Student: The target is the cytochrome bc1 complex Rieske iron-sulfur subunit from Nocardia, with this sequence: MSYDPITTTSLTRRAALAGACTLCAVAVTGCATGQASQSDGQPVRVPRAGIDVGGAAVFPEHRILVTQPNDGVYRAFSAVCTHQGCAVTDVDGDVVKCPCHGSKFRLTDGSVAKGPAQRPLPERTATIDGNTLIVS

The starting binder is a nanobody, numbered sequentially along its chain: QVQLQESGGGSVQAGGSLRLSCVASGSTFSNLWMDWYRQAPGKQRELVAGITNGGITYYGDFVKGRFTISRDNAKNTVYLQMDSLKPEDTAVYYCAAIEFIDGWPEYEYWGHGTQVTVSS

Predicted starting complex, target first:
């Protein structure tokens, strides 16, 4: 219905430390704000252990989905559902599911397996560094 | 800053074809997701088609295989081939570019639109 382009809800300058960042001034840097302000450009490190071949893990604190489509090959995606911004959370077989409206995304490339989402999950760069992945 | 210029709109009879083009300037085109939207009078803007920087395409449900999006990174251009046009496809068509930072749609750019009119 109100299918505004994804852009009408997110075309912003950086949500300038919006959200909880006010109290980050308790002499703490690295203020993490809502989904629209997670864009400071710094790489994120996540463990790669426990991600099976053909499987995935969701890192909610970073809003990252990591998959291993082939042995030793890791891919990373935004874990933010492209329908209305809910977090994808439930890995089920070869898809990850969004709990809000039932969208499903393929683990292989982030493409939509089932709507109402229309756009794939954005891919991020994943680089193996020992027991971790650097996601940028 | 990205600037987008659409072209290729016009009038065509039902059943006909048009090819829209959108040329981008001012940024690294190969990193952008490119979308086409449309808006008919009195209706909300709706997604027609899109293509990621990695070449994955996606379409609005109403397209039903009639339209094809493609991109040419050497020419900084995205195309929308529209076949089997219907009067209901009459709208202003807008090119949009999305730049993702850390998986977030951080920046978004819009063209001015090009009119497509399909007469029966």
């Amino acid at each position: 219905m109100s299918y505004d382009p994804i852009t009408t809800t997110s075309l912003t300058r950086r949500a300038a430390l919006a959200g909880a960042c006010t109290l980050c001034a308790v002499a703490v840097t690295g203020c993490a704000t809502g989904q629209a302000s997670q864009s400071d450009g710094q790489p994120v490190r996540v463990p790669r252990a426990g991600i099976d071949v053909g499987g995935a893990a969701v890192f909610p604190e970073h809003r990252i989905l990591v998959t291993q489509p082939n042995d030793g090959v890791y891919r990373a995606f935004s874990a933010v559902c492209t329908h209305q911004g809910c977090a994808v959370t439930d890995v089920d077989g070869d898809v990850v599911k969004c709990p809000c409206h039932g969208s499903k995304f393929r683990l292989t490339d982030g493409s939509v397996a089932k709507g109402p989402a229309q756009r794939p999950l954005p891919e991020r760069t994943a680089t193996i560094d020992g027991n971790t992945l650097i996601v940028s | 800053q990205v600037q987008l210029q659409e072209s290729g709109g016009g009038s065509v009879q039902a059943g006909g074809s048009l090819r829209l083009s959108c040329v981008a300037s001012g940024s690294t085109f190969s990193n952008l997701w490119m979308d086409w939207y449309r808006q008919a009078p009195g209706k909300q803007r709706e997604l027609v088609a899109g293509i990621t920087n990695g070449g994955i395409t996606y379409y609005g449900d109403f397209v039903k295989g009639r339209f094809t999006i493609s991109r040419d990174n050497a020419k900084n251009t995205v195309y929308l081939q529209m076949d089997s046009l219907k009067p209901e496809d009459t709208a202003v068509y807008y090119c949009a570019a999305i730049e993702f930072i850390d998986g977030w749609p951080e920046y978004e750019y819009w063209g001015h639109g090009t009119q497509v009119t399909v007469s029966s």

Where do they meet?

Tutor: Mostly on the target's loops, around Gln118 to Pro122. Target Arg119 forms a salt bridge with binder Asp35 and a hydrogen bond with Tyr37, while binder Trp33, Thr52, Tyr58 and Phe100 gather around target Pro120 and Pro122. The nanobody's CDR3 loop also reaches target Gly41 and Arg63. All structures and binding effects here are computational predictions, with no experimental measurements behind them.

Student: Each variant is compared with the working design, the best so far. What does the binder mutation Ile101→Leu do?

Tutor: Predicted binding is essentially unchanged. The pose shifts, but neither side chain at this CDR3 position makes lasting contact with the target, so the placement of the branch probably matters little. Ile101 stays.

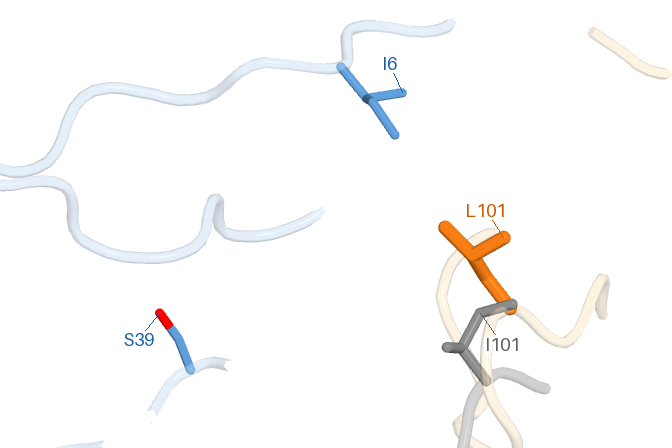
Ile101→Leu with target Ile6 and Ser39; close-ups show the old side chain in gray, the new in orange and target residues in blue. Each close-up shows one of several predicted models, with close polar atoms joined by dashes; the description keeps to bonds found in a majority of the models.

Student: And Tyr58→Trp, in CDR2?

Tutor: It ranks far worse and is dropped. Tyrosine lies against target Arg119 and Pro120, where a flat ring suits both the arginine's side chain and the proline's ring. The tryptophan variant cannot be placed reliably on the target, so a poor fit of the larger ring is only a guess.

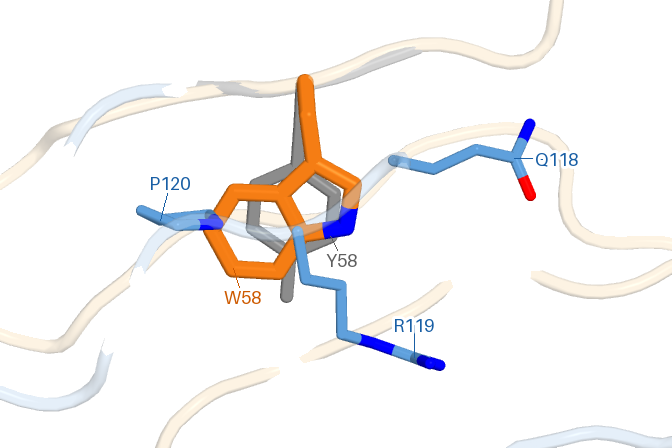
Tyr58→Trp laid onto the earlier design's pose, with target Gln118, Arg119 and Pro120.

Student: What about Asp102→Asn, in CDR3?

Tutor: It ranks about the same. Aspartate touches target Gly41 and sits near the like charge of target Asp40. In a shifted pose, neutral asparagine removes that pairing, keeps the Gly41 contact and makes a backbone hydrogen bond with target Ser39. The contacts don't explain why this brings no gain, and Asp102 remains.

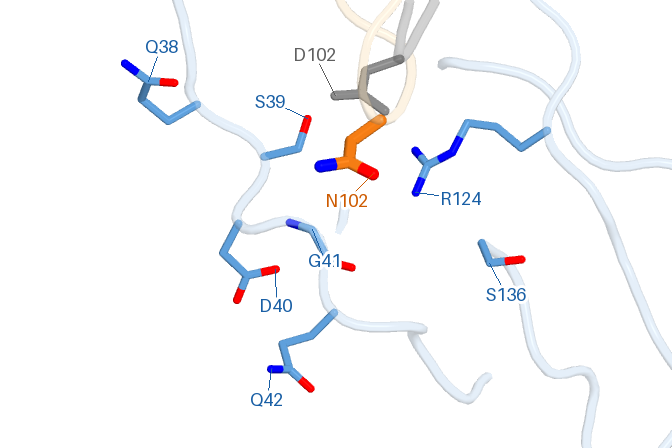
Asp102→Asn with nearby target residues including Ser39, Asp40, Gly41 and Arg124.

Student: How does Pro105→Gly fare, in the same loop?

Tutor: It is computed to be neutral, so it is not kept. Neither residue holds a steady target contact. The pose moves and binder Trp33 slips off target Arg119. Glycine frees a backbone that proline restrains, but that freedom seems to buy nothing.

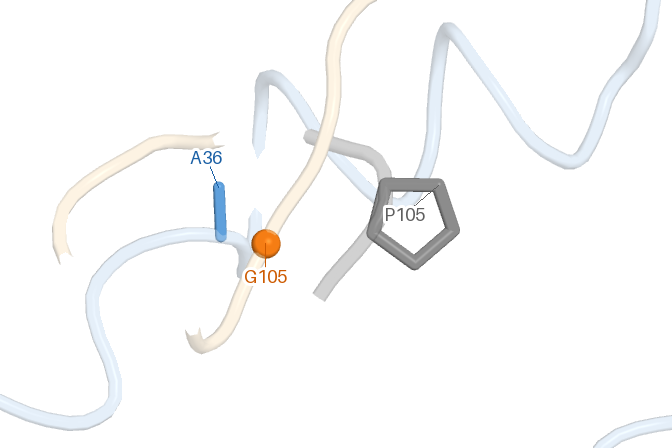
Pro105→Gly with target Ala36, the old binder laid onto the new pose.

Student: And Pro105→Leu?

Tutor: This variant outperforms the working design in silico and replaces it. Where proline had no stable contact, leucine just grazes target Thr12 and Arg119. More happens elsewhere as the pose shifts: binder Trp33 gains target Leu121, Asp102 trades its Gly41 contact for a hydrogen bond to target Ser39, and the Gly103 backbone bonds to target Ser78. Since glycine did not help, I infer that leucine does more than remove the proline, perhaps seating the loop differently.

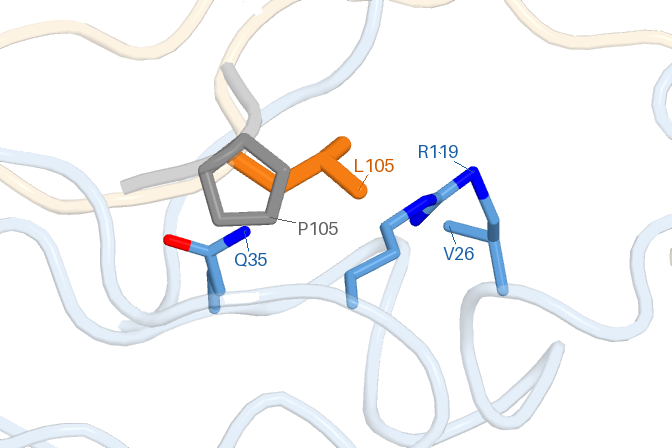
Pro105→Leu with target Val26, Gln35 and Arg119, the old binder laid onto the new pose.

Student: With Leu105 in place, what does Tyr58→Trp do?

Tutor: It is again computed to be strongly unfavorable. The working design still rests Tyr58 on target Arg119 and Pro120, and the variant has no trustworthy placement. The CDR3 mutation does not make tryptophan acceptable, so tyrosine stays.

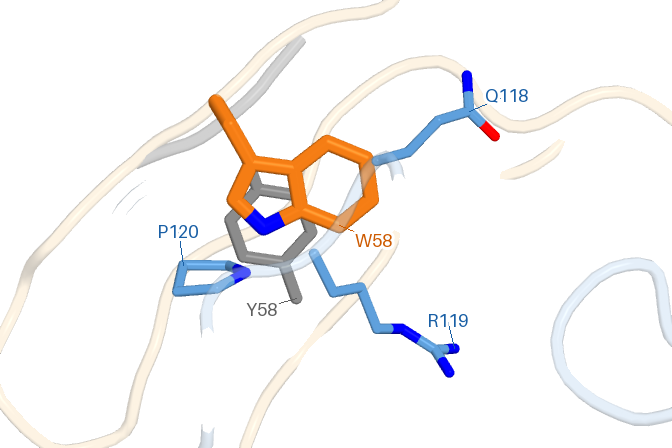
Tyr58→Trp in the Leu105 binder, laid onto the earlier design's pose, with target Gln118, Arg119 and Pro120.

Student: What about Trp33→Ile, in CDR1?

Tutor: Predicted binding is greatly reduced. Tryptophan spans target Arg119 through Pro122, whereas isoleucine reaches only Pro122. In the altered pose, binder Asn53 gains a hydrogen bond to the backbone of target Glu123, but Asp102 loses its bond to target Ser39 and a salt bridge with Arg124, and Gly103 lets go of Ser78. The broad ring seems to cover this loop as a smaller hydrophobic group cannot, and it is retained.

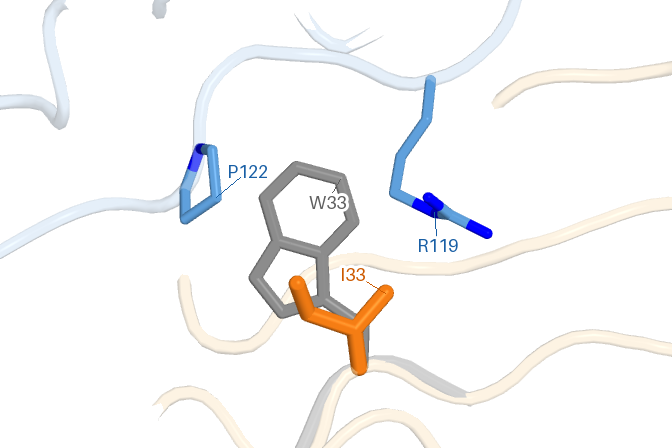
Trp33→Ile with target Arg119 and Pro122, the old binder laid onto the new pose.

Student: And Tyr58→Leu?

Tutor: It underperforms by a wide margin in silico. Tyrosine's contacts with target Arg119 and Pro120 give way to a complex too uncertain to interpret. With both a larger ring and an aliphatic side chain ranking poorly, the position appears to need tyrosine's shape, its hydroxyl or both. Tyr58 is kept.

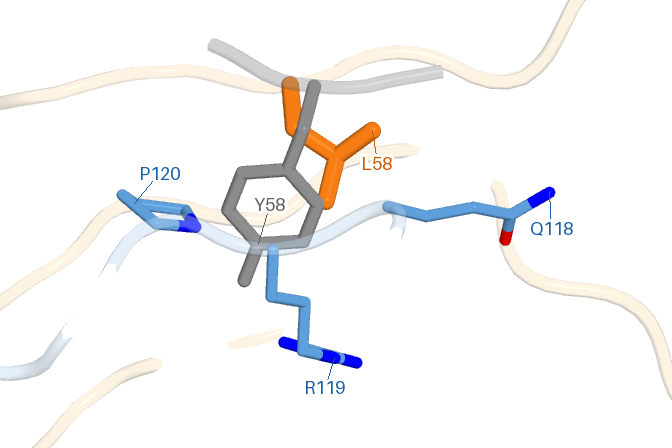
Tyr58→Leu with target Gln118, Arg119 and Pro120.

Student: What happens with Gly103→Ala, in CDR3?

Tutor: That ranks worse and is discarded. Glycine's backbone hydrogen-bonds to Ser78, on a target strand. Alanine only brushes target Arg63, Ser78, Val80 and Arg124, and as the pose shifts, binder Asp102 loses its hold on Ser39 and Arg124. Even a methyl group may prevent the loop's close approach or disfavor its turn.

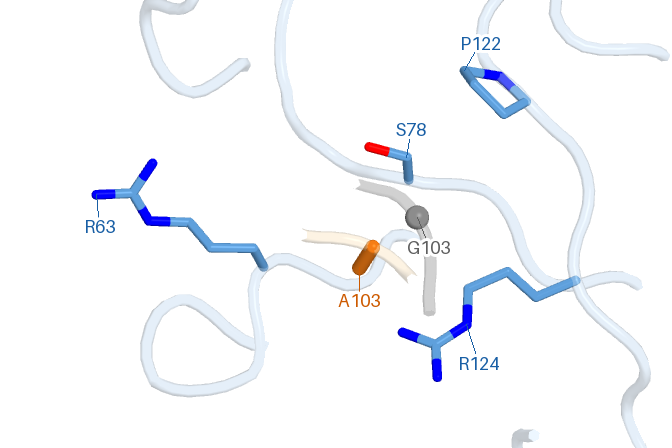
Gly103→Ala with target Arg63, Ser78, Pro122 and Arg124.

Student: How about Ile98→Thr, early in CDR3?

Tutor: It comes out level by the score, so Ile98 stays. Isoleucine lightly touches target Arg119, and threonine hydrogen-bonds to it. With the change in pose, binder Glu108 gains a salt bridge with target Arg13, but Tyr37 loses its bond to Arg119. The gains and the loss may simply cancel.

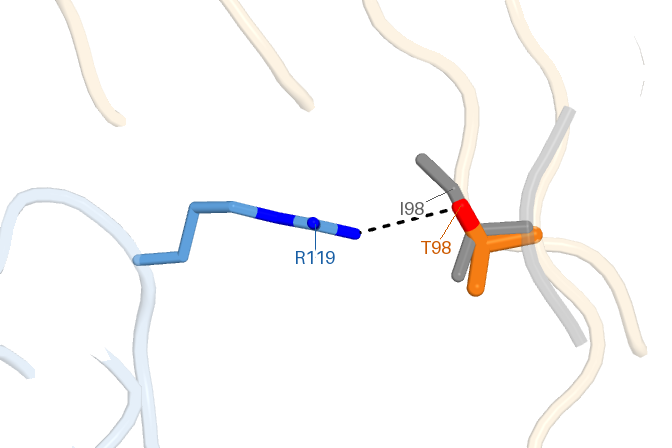
Ile98→Thr with target Arg119.

Student: And Ile56→Leu, in CDR2?

Tutor: Predicted binding is improved, and this becomes the working design, carrying Leu105 with it. Isoleucine sits against target Asp109, while leucine lies against Ser111 and Pro120. The pose adjusts and binder Trp33 gives up target Leu121. Leucine branches farther from the backbone, which plausibly lets it exchange a charged neighbor for a proline ring better suited to its nonpolar surface.

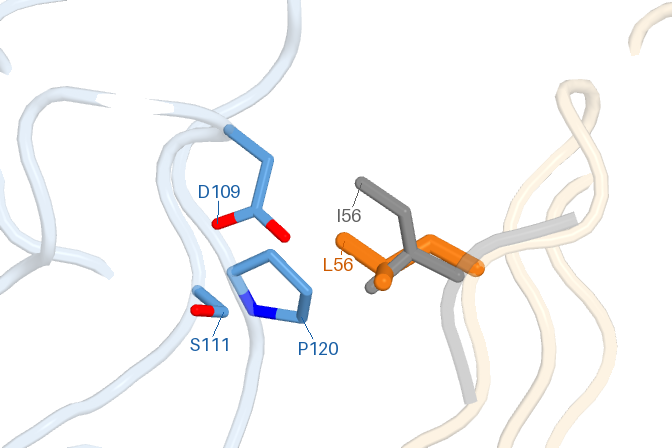
Ile56→Leu with target Asp109, Ser111 and Pro120.

Student: What does Ile98→Tyr do?

Tutor: It is inferior by the score and is not adopted. Isoleucine now rests against target Arg119. Tyrosine keeps that contact and adds a hydrogen bond, but the pose changes and binder Glu108 loses the salt bridge it has with Arg119 in the working design. As with threonine, a new bond to this arginine seems to displace an existing one, here perhaps a more valuable one.

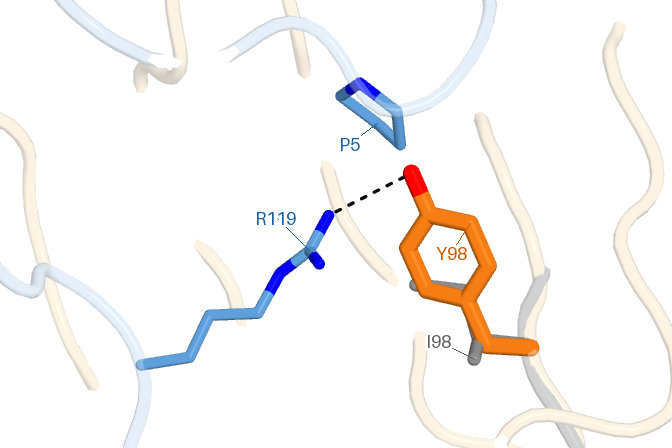
Ile98→Tyr with target Pro5 and Arg119, the old binder laid onto the new pose.

Student: And Glu106→Trp, in CDR3?

Tutor: It is computed to be unfavorable. Glutamate skims target Leu11, and tryptophan finds no lasting partner. In the shifted pose, binder Thr52 leaves target Pro120 and Asp102 loses its salt bridge with Arg124. The bulky ring may unsettle the interface while adding nothing of its own, so Glu106 remains.

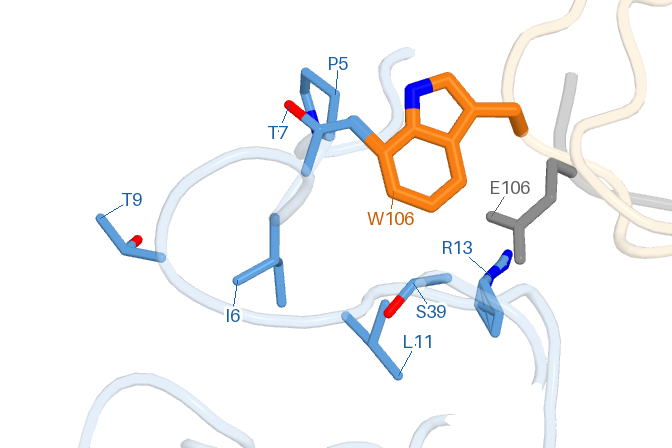
Glu106→Trp with nearby target residues including Thr9, Leu11 and Arg13.

Student: What about Asp35→Leu, in CDR1?

Tutor: It ranks far worse and is rejected. Aspartate forms a salt bridge with target Arg119, which leucine hardly reaches. The pose shifts, and binder Tyr37 loses its bond to Arg119, Thr52 its contact with Pro120 and Asp102 its bridge to Arg124. Leucine cannot balance the arginine's charge, and the wider losses suggest that this pairing helps position the whole nanobody.

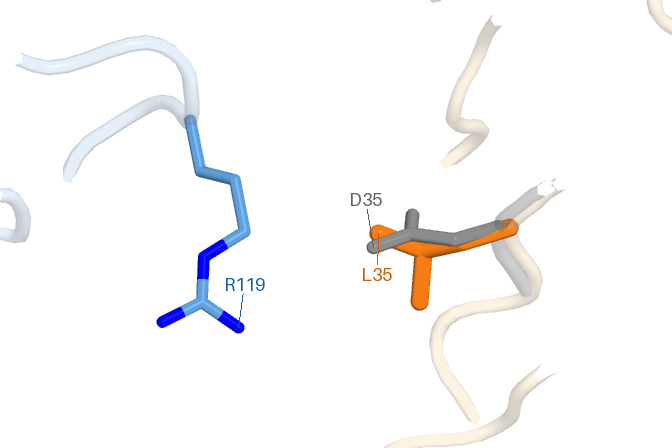
Asp35→Leu with target Arg119, the old binder laid onto the new pose.

Student: And Glu106→Gln?

Tutor: Predicted binding is about unchanged, leaving the working design as it is. The pose shifts, and a faint contact with target Leu11 becomes an equally faint one with Arg13. Given the tryptophan result, modest size or polarity appears to matter more here than negative charge.

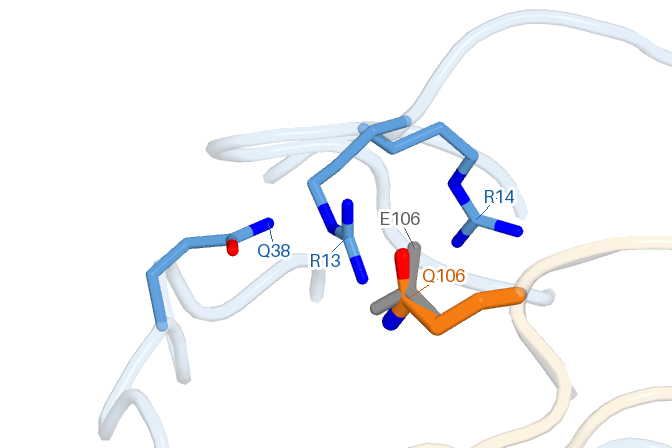
Glu106→Gln with target Arg13, Arg14 and Gln38, the old binder laid onto the new pose.

Student: Which design is best overall?

Tutor: The one combining Pro105→Leu and Ile56→Leu, which ranks far better than the start and has a confidently predicted interface: QVQLQESGGGSVQAGGSLRLSCVASGSTFSNLWMDWYRQAPGKQRELVAGITNGGLTYYGDFVKGRFTISRDNAKNTVYLQMDSLKPEDTAVYYCAAIEFIDGWLEYEYWGHGTQVTVSS

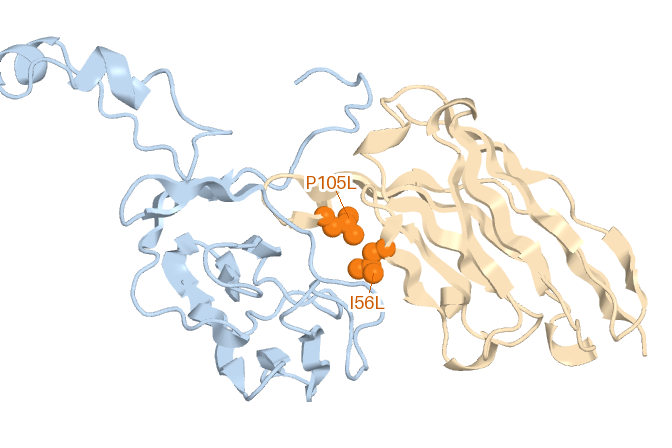
The final complex, with the target in pale blue, the binder in pale orange and side chains that differ from the start as orange spheres.

Student: So what does this target want from a binder?

Tutor: The predictions favor a close fit around target Arg119 to Pro122. Arg119 calls for an acidic partner at binder position 35, supported by Tyr37, Ile98 and Glu108. The arginine and the prolines suit aromatic cover from Trp33 and Tyr58, with leucine at 56 reaching Pro120. Binder Leu47, Thr52 and Phe100 also line this loop, though no variant tests them.

In CDR3, the predictions favor glycine at 103 for its backbone bond to target Ser78, and leucine at 105, probably for an indirect effect on the loop. On either side of Gly103, Asp102 pairs with target Arg124, and Trp104 lies against Arg13, Arg63 and Val80.

They disfavor replacing Trp33 or Asp35 with an aliphatic residue, exchanging Tyr58 for tryptophan or leucine, adding a side chain at 103, and placing large rings at 98 or 106. An extra hydrogen bond to target Arg119 brings no predicted gain when it costs an interaction already there.